Researcher: The target is a RING-type domain-containing protein from Panagrolaimidae, possibly just one domain of it: MPDCQLVTCGICYDEMEAKKGVATVECGHIFDKECMEQYVEHARQQIQMRYHDTDDEDRPQLEMRVPCPICRTPLEDDQFESPEKH

The starting nanobody, numbered sequentially, is: QVQLQESGGGLVQAGGSLRLSCAASGNISNINARGWYRQAPGKERELVASINSISMTKYADSVKGRFTISRDNAKNTVYLQMNSLKPEDTAVYYCAAAELDNYLRPRIREGEVNYWGQGTQVTVSS

Predicted structure:
């Protein structure tokens, strides 16, 4: 059925065509591309601000990866794949 | 409680622009999403644009590329910049505010709206 091509965004909770979504490799959570892009941009800004506000001796301990919006698993850059329908 | 005051509506020719403002006052500390709905005569109220506390946005497909939602935290005010207006944009525009269950959510569903403005008329003539 065509309905198996729909996925739900873990950020906005809207249904969308699978081609408009991304899935995280690390934890398999699915998001609308636009929602994920906006979230990642915000998260990177927050991480950069925290890095600049942290003393040099403490910086190696900071988590610099963006956390998954659902489970907080650190996400590697560019580790997104299309949600599978099969 | 929270009060929402819209302004900026009016009459404009097709192709023109308007900017709506929605100032919020009262106990707004729990509000994490703001937005605009509109209702044309005889039609259901529909979401136009929504913005959350980290500036993630959602737009109705019919307004993408023409309308922009933004906010000014210092003034507790949300704006809707409406460009390239069409007669089908004619409606009463209502600002909306909500406490959503997750602050990352950019869209306010109509049943989740906690506070509504009184509405401001936008009329686009051909």
């Amino acid at each position: 059925m065509p309905d198996c091509q729909l996925v739900t965004c873990g950020i906005c909770y809207d249904e969308m065509e699978a081609k408009k979504g991304v899935a995280t490799v690390e934890c398999g959570h699915i998001f609308d591309k636009e929602c994920m892009e906006q979230y990642v941009e915000h998260a990177r800004q927050q991480i950069q601000m925290r890095y600049h506000d942290t003393d040099d001796e403490d910086r190696p301990q900071l988590e610099m990866r963006v956390p998954c919006p659902i489970c907080r698993t650190p996400l590697e850059d560019d580790q997104f794949e299309s949600p599978e329908k099969h | 409680q929270v009060q929402l005051q819209e302004s900026g509506g009016g009459l404009v020719q097709a192709g023109g622009s308007l900017r709506l403002s929605c100032a919020a006052s009262g106990n707004i500390s729990n509000i994490n999403a703001r937005g605009w709905y509109r209702q044309a005569p005889g039609k259901e109220r529909e979401l136009v644009a929504s913005i959350n506390s980290i500036s993630m946005t959602k737009y109705a497909d019919s307004v993408k590329g023409r309308f922009t939602i933004s906010r000014d935290n210092a003034k507790n005010t949300v704006y809707l910049q409406m460009n390239s207006l069409k007669p089908e944009d004619t409606a009463v525009y209502y600002c909306a505010a909500a406490e959503l269950d997750n602050y990352l959510r950019p869209r306010i569903r109509e049943g989740e709206v906690n506070y509504w403005g009184q509405g401001t008329q936008v009329t686009v003539s051909s």

Modeller: All structures and outcomes here come from computational prediction, and none from laboratory measurement.

Researcher: The starting design is our first reference. Its I54, in CDR2, rests against the target's helical H42. What does I54L do?

Modeller: Predicted affinity falls sharply, and no reliable binding arrangement emerges. Leucine is similarly sized and hydrophobic, so the position of isoleucine's branch may matter.

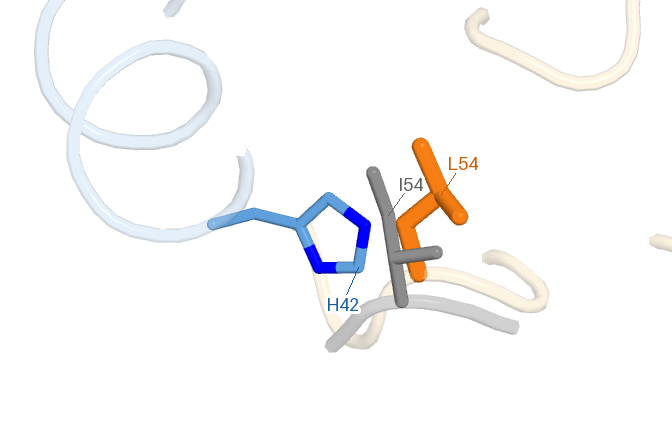
I54L beside target H42, with the old side chain gray, the new one orange and target residues blue. These views use one predicted model apiece and draw its polar contacts as dashes; some don't hold up in repeat predictions, and the text doesn't count them.

Researcher: What about L104E, R107W and R109A in CDR3? L104 lies against target Y39 and P69. Both arginines form salt bridges with target D14, and R109 also hydrogen-bonds to the target's Y13 backbone.

Modeller: The calculation strongly disfavors them and cannot place the binder with confidence. Putting charge on a hydrophobic patch and removing two salt bridges could both contribute.

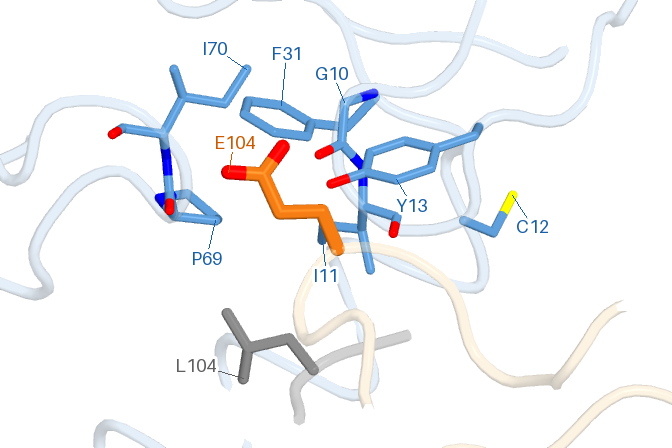
L104E overlaid on the reference pose, near target Y13 and P69.

Researcher: And I54S, at the contact with target H42?

Modeller: The predicted effect is strongly negative, leaving the pose uncertain. Serine probably offers too little surface to cover the histidine ring.

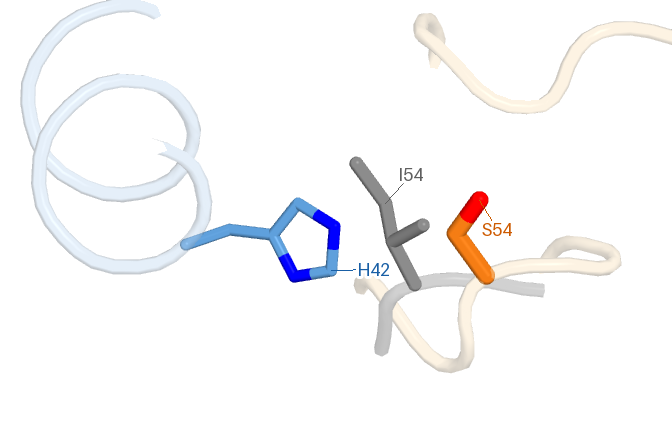
I54S beside target H42.

Researcher: Take S55R with K58S, in CDR2. S55 only grazes target Q38, while K58 touches target C12 and pairs with the acidic D32.

Modeller: The modelled interaction gets weaker. R55 still only grazes Q38, and S58 has no lasting target contact. The lost salt bridge is a plausible cause, though the substitutions are not separated.

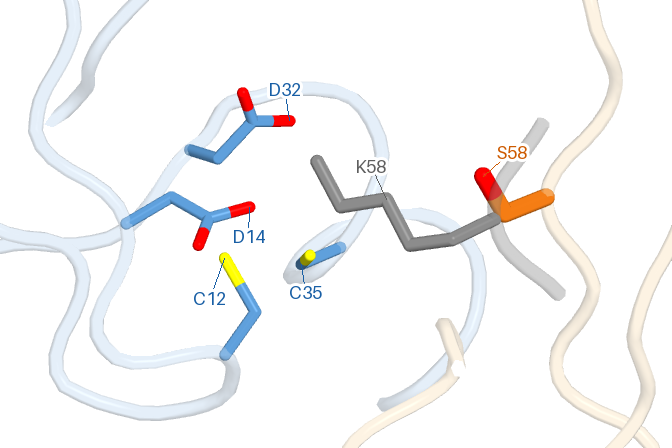
K58S near target C12, D14, D32 and C35.

Researcher: How do M56T, L104Y and R107N fare? M56 in CDR2 nestles against target C35, Q38 and Y39, L104 meets Y39 and P69, and R107 pairs with D14.

Modeller: Predicted affinity drops steeply, with no dependable pose. Two hydrophobic contacts and a charge pair change at once, so none can be singled out.

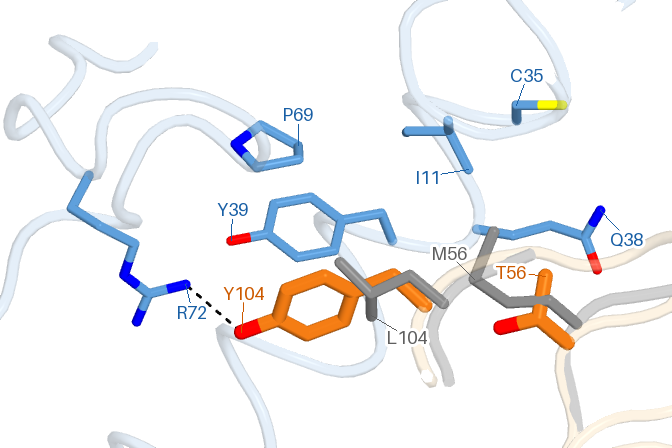
L104Y and M56T near target Q38, Y39 and P69.

Researcher: I54T keeps the branching of the isoleucine that meets target H42. What happens?

Modeller: It is heavily disfavored by the calculation, which finds no convincing pose. Branching alone seems insufficient, so isoleucine's length and hydrophobicity probably count too.

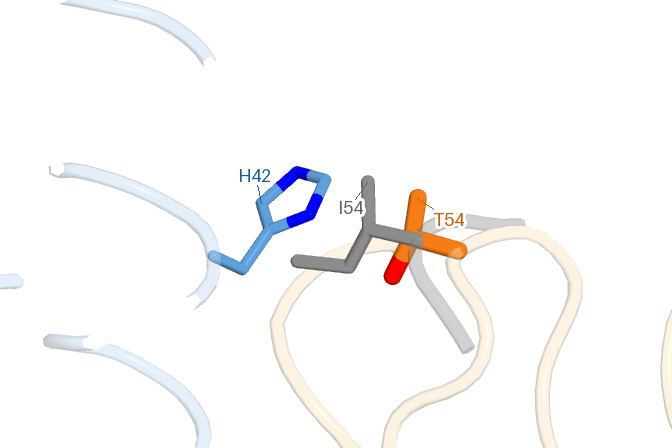
I54T beside target H42.

Researcher: Consider S55N and K58N. The serine brushes target Q38, and the lysine contacts target C12 and D32.

Modeller: The modelled interaction becomes much weaker and the binder's placement unclear. Asparagine lacks lysine's reach and charge, which may explain it, although position 55 also changes.

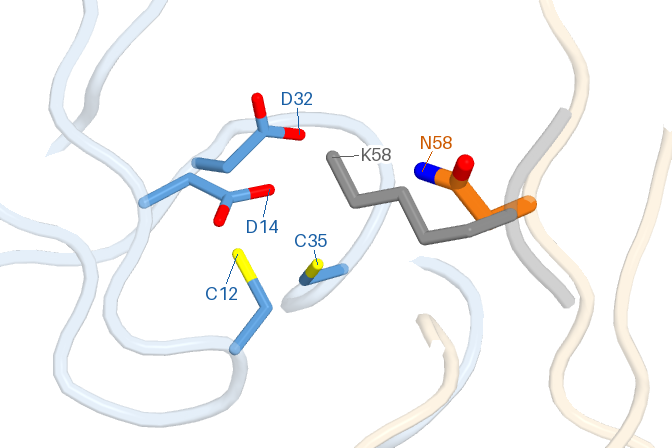
K58N near target C12, D14, D32 and C35.

Researcher: What of P106N and G111S in CDR3? P106 sits against target C12, and G111 has no persistent target contact.

Modeller: Predicted affinity rises, and this design becomes the reference. N106 lightly touches target I11, C12, C35 and Q38, S111 stays clear, and the binder's M56 loses target C35. These contacts don't explain the gain; either substitution might change how the loop sits.

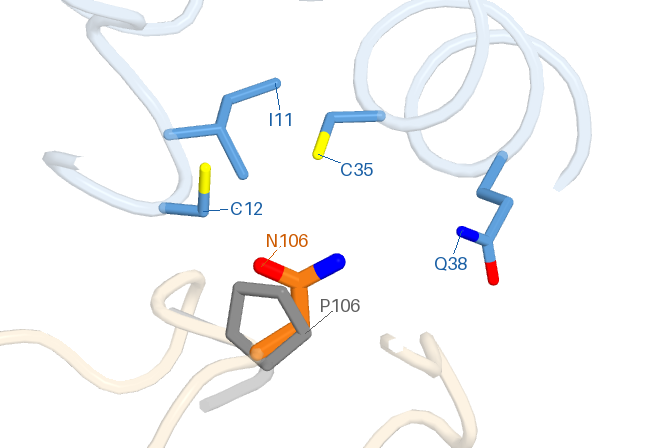
P106N near target I11, C12, C35 and Q38.

Researcher: Now L104W, where the leucine leans on target Y39 and P69?

Modeller: The calculation favors it, so it joins the reference. W104 keeps both contacts and adds target I11, suggesting that the larger ring covers more of this hydrophobic patch. Nearby, the binder's R107 gains contact with target C12, while R109 trades its hydrogen bond to the Y13 backbone for packing against that residue.

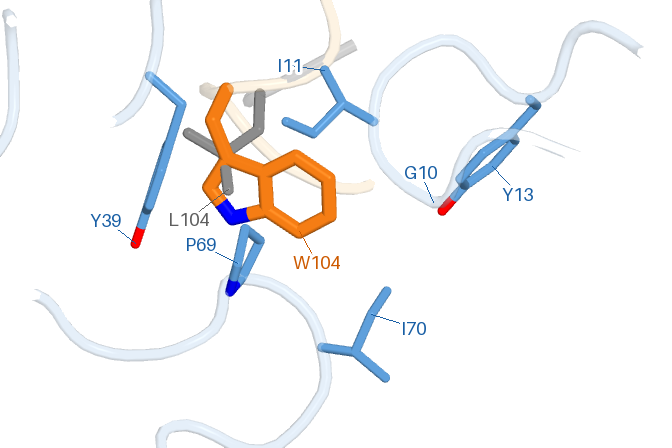
L104W near target I11, Y39 and P69.

Researcher: Does the same move to aromatic rings suit CDR2, with I54F and M56F? I54 meets target H42, and M56 meets Q38 and Y39.

Modeller: The predicted effect is very negative, and no trustworthy pose remains. Rigid rings may fit poorly against the target helix, though either could be responsible.

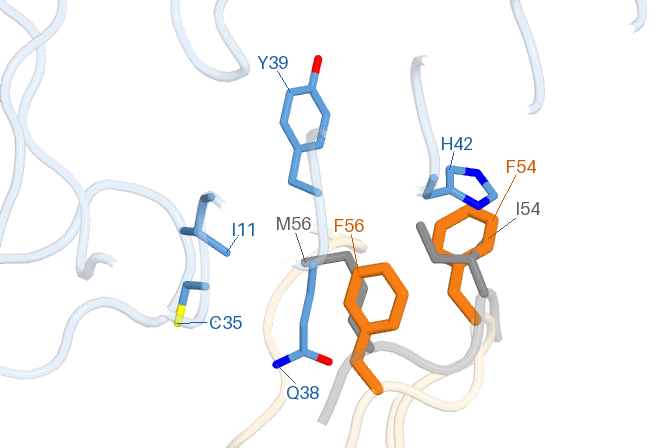
I54F and M56F near target Q38, Y39 and H42.

Researcher: What does R107L do alone? The arginine now forms a salt bridge with target D14, touches C12 and hydrogen-bonds to its backbone.

Modeller: Predicted affinity falls a long way. L107 holds no stable target contact, although the binder's I108 moves against target C12 and D14, and M56 regains C35. Hydrophobic contact apparently cannot replace a polar partner for the aspartate.

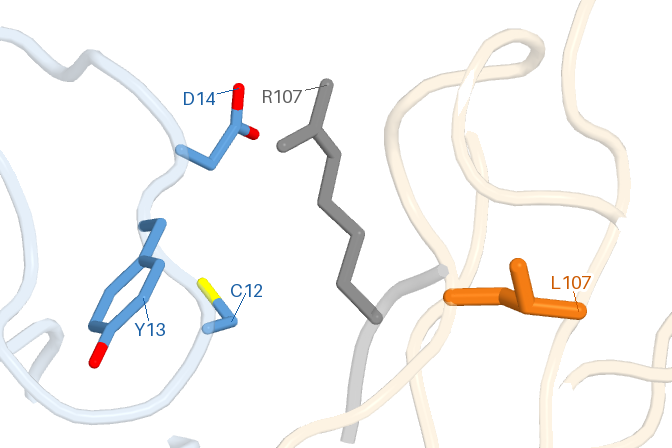
R107L near target C12, Y13 and D14.

Researcher: N106Q adds one carbon to a residue that skims target I11, C12, C35 and Q38. Does that matter?

Modeller: The modelled interaction weakens greatly, yet Q106 skims the same residues. The binder's K58 loses target C12 and gains a salt bridge with D14, and R109 recovers its hydrogen bond to the Y13 backbone. The contacts leave so large a drop unexplained.

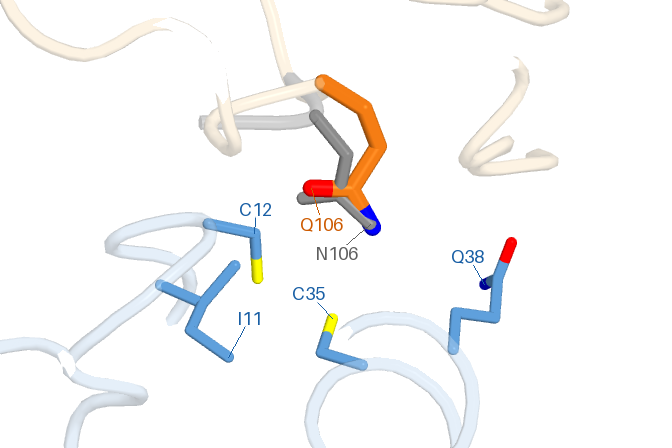
N106Q near target I11, C12, C35 and Q38.

Researcher: How about A33V, W104L and R107S? A33 in CDR1 makes no regular target contact, W104 covers target I11, Y39 and P69, and R107 engages C12 and D14.

Modeller: The predicted effect is positive, and all three enter the reference. V33 stays off the target, L104 keeps Y39 and P69, and S107 hydrogen-bonds to D14. The binder's K58 gains a salt bridge with D14 and contact with C35, while N102 hydrogen-bonds to Y13 and R109 stops pressing against it. Serine and lysine may together replace the arginine, but no single substitution can take the credit.

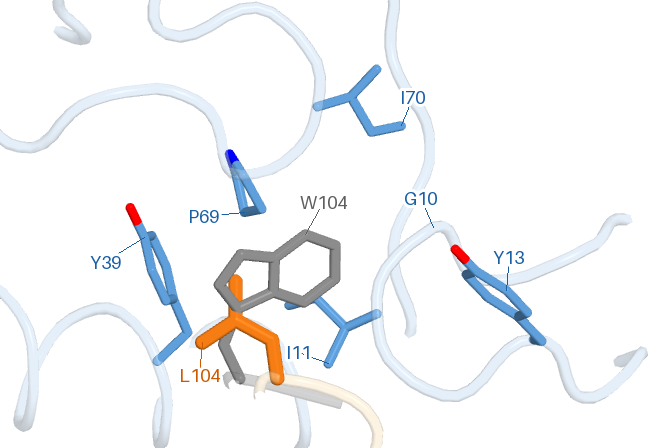
W104L near target I11, Y39 and P69.

Researcher: And I54F, R105A and N106D together? I54 touches target H42, R105 lies along target C12 and Y13 and hydrogen-bonds to the C12 backbone, and N106 makes only glancing contacts.

Modeller: They are strongly disfavored by the calculation, and the pose is unresolved. The ring at 54, the lost arginine and a new negative charge near an acidic surface are all possible causes.

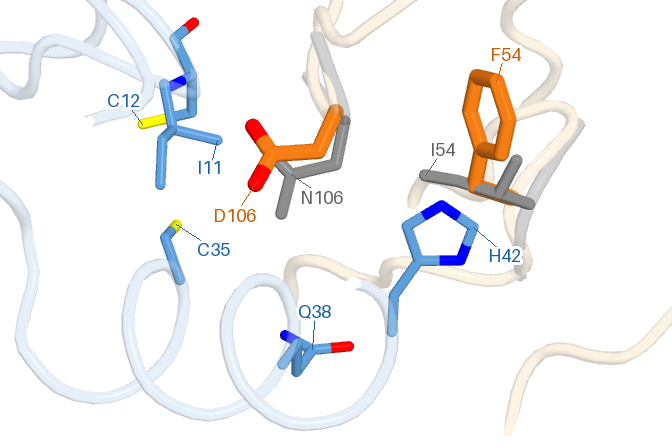
I54F and N106D overlaid on the reference pose, near target C12, Q38 and H42.

Researcher: What follows from K58L, N102K and S107L? K58 touches target C12 and C35 and pairs with D14. In CDR3, N102 hydrogen-bonds to target Y13, and S107 to D14.

Modeller: Predicted affinity plunges, with no credible pose. D14 loses both polar partners to leucines, a likely cost, though N102K may contribute.

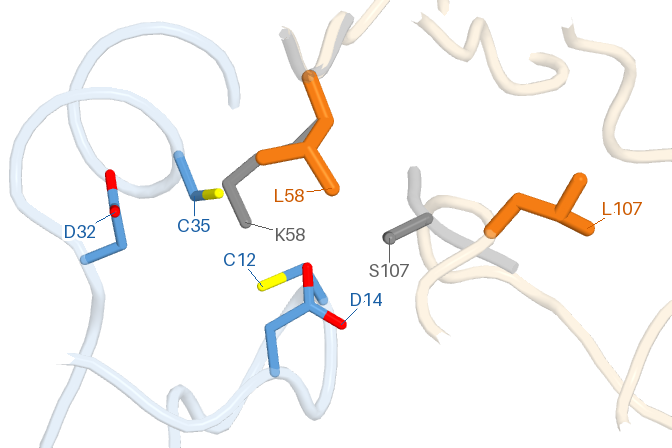
K58L and S107L overlaid on the reference pose, near target C12 and D14.

Researcher: What about I54Q, again at the contact with target H42?

Modeller: The modelled interaction gets weaker. Q54 still lies against H42, the binder's M56 now reaches it too, and R109 settles against target Y13. Glutamine presumably matches the ring less well than isoleucine. The milder loss than with earlier substitutions here could reflect the changed reference.

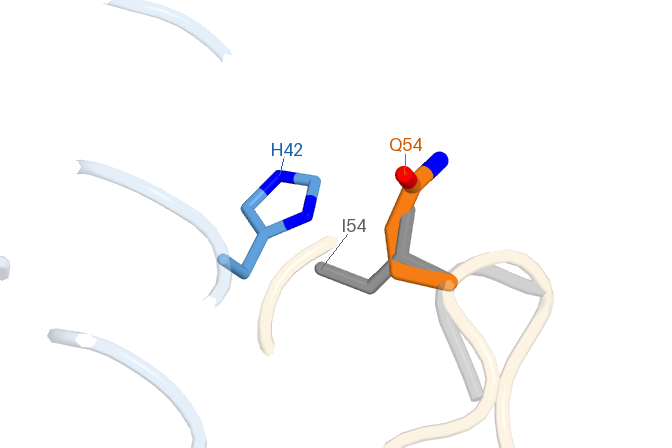
I54Q beside target H42.

Researcher: Which design is best overall?

Modeller: The one carrying A33V, P106N, R107S and G111S, whose predicted binding is far better than the start's, with a confidently modelled interface: QVQLQESGGGLVQAGGSLRLSCAASGNISNINVRGWYRQAPGKERELVASINSISMTKYADSVKGRFTISRDNAKNTVYLQMNSLKPEDTAVYYCAAAELDNYLRNSIRESEVNYWGQGTQVTVSS

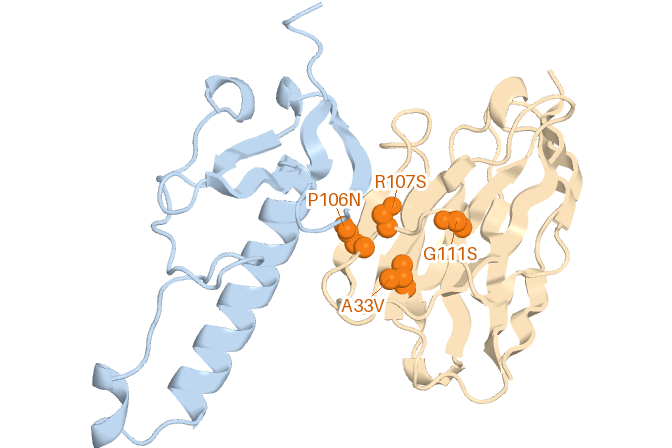
The whole final complex, with the target pale blue, the binder pale orange and side chains that differ from the start as orange spheres.

Researcher: What does this target want from a binder?

Modeller: The predictions favor hydrophobic side chains along the target helix: isoleucine at binder position 54 against H42, methionine at 56 against Q38 and Y39, and leucine or tryptophan at 104 against Y39 and P69.

Around target C12, Y13 and D14, they favor polar partners: lysine at binder position 58 and serine or arginine at 107 for D14, with hydrogen bonds from N102, R105 and R109. Asparagine is preferred to glutamine at 106. The binder's T57 hydrogen-bonds to target Q38, and framework D61 and K64 pair with target K20 and E34, though these three are never varied.

The calculation disfavors every tested replacement of I54, leucine at 107, and every design lacking K58, although that lysine never changes alone.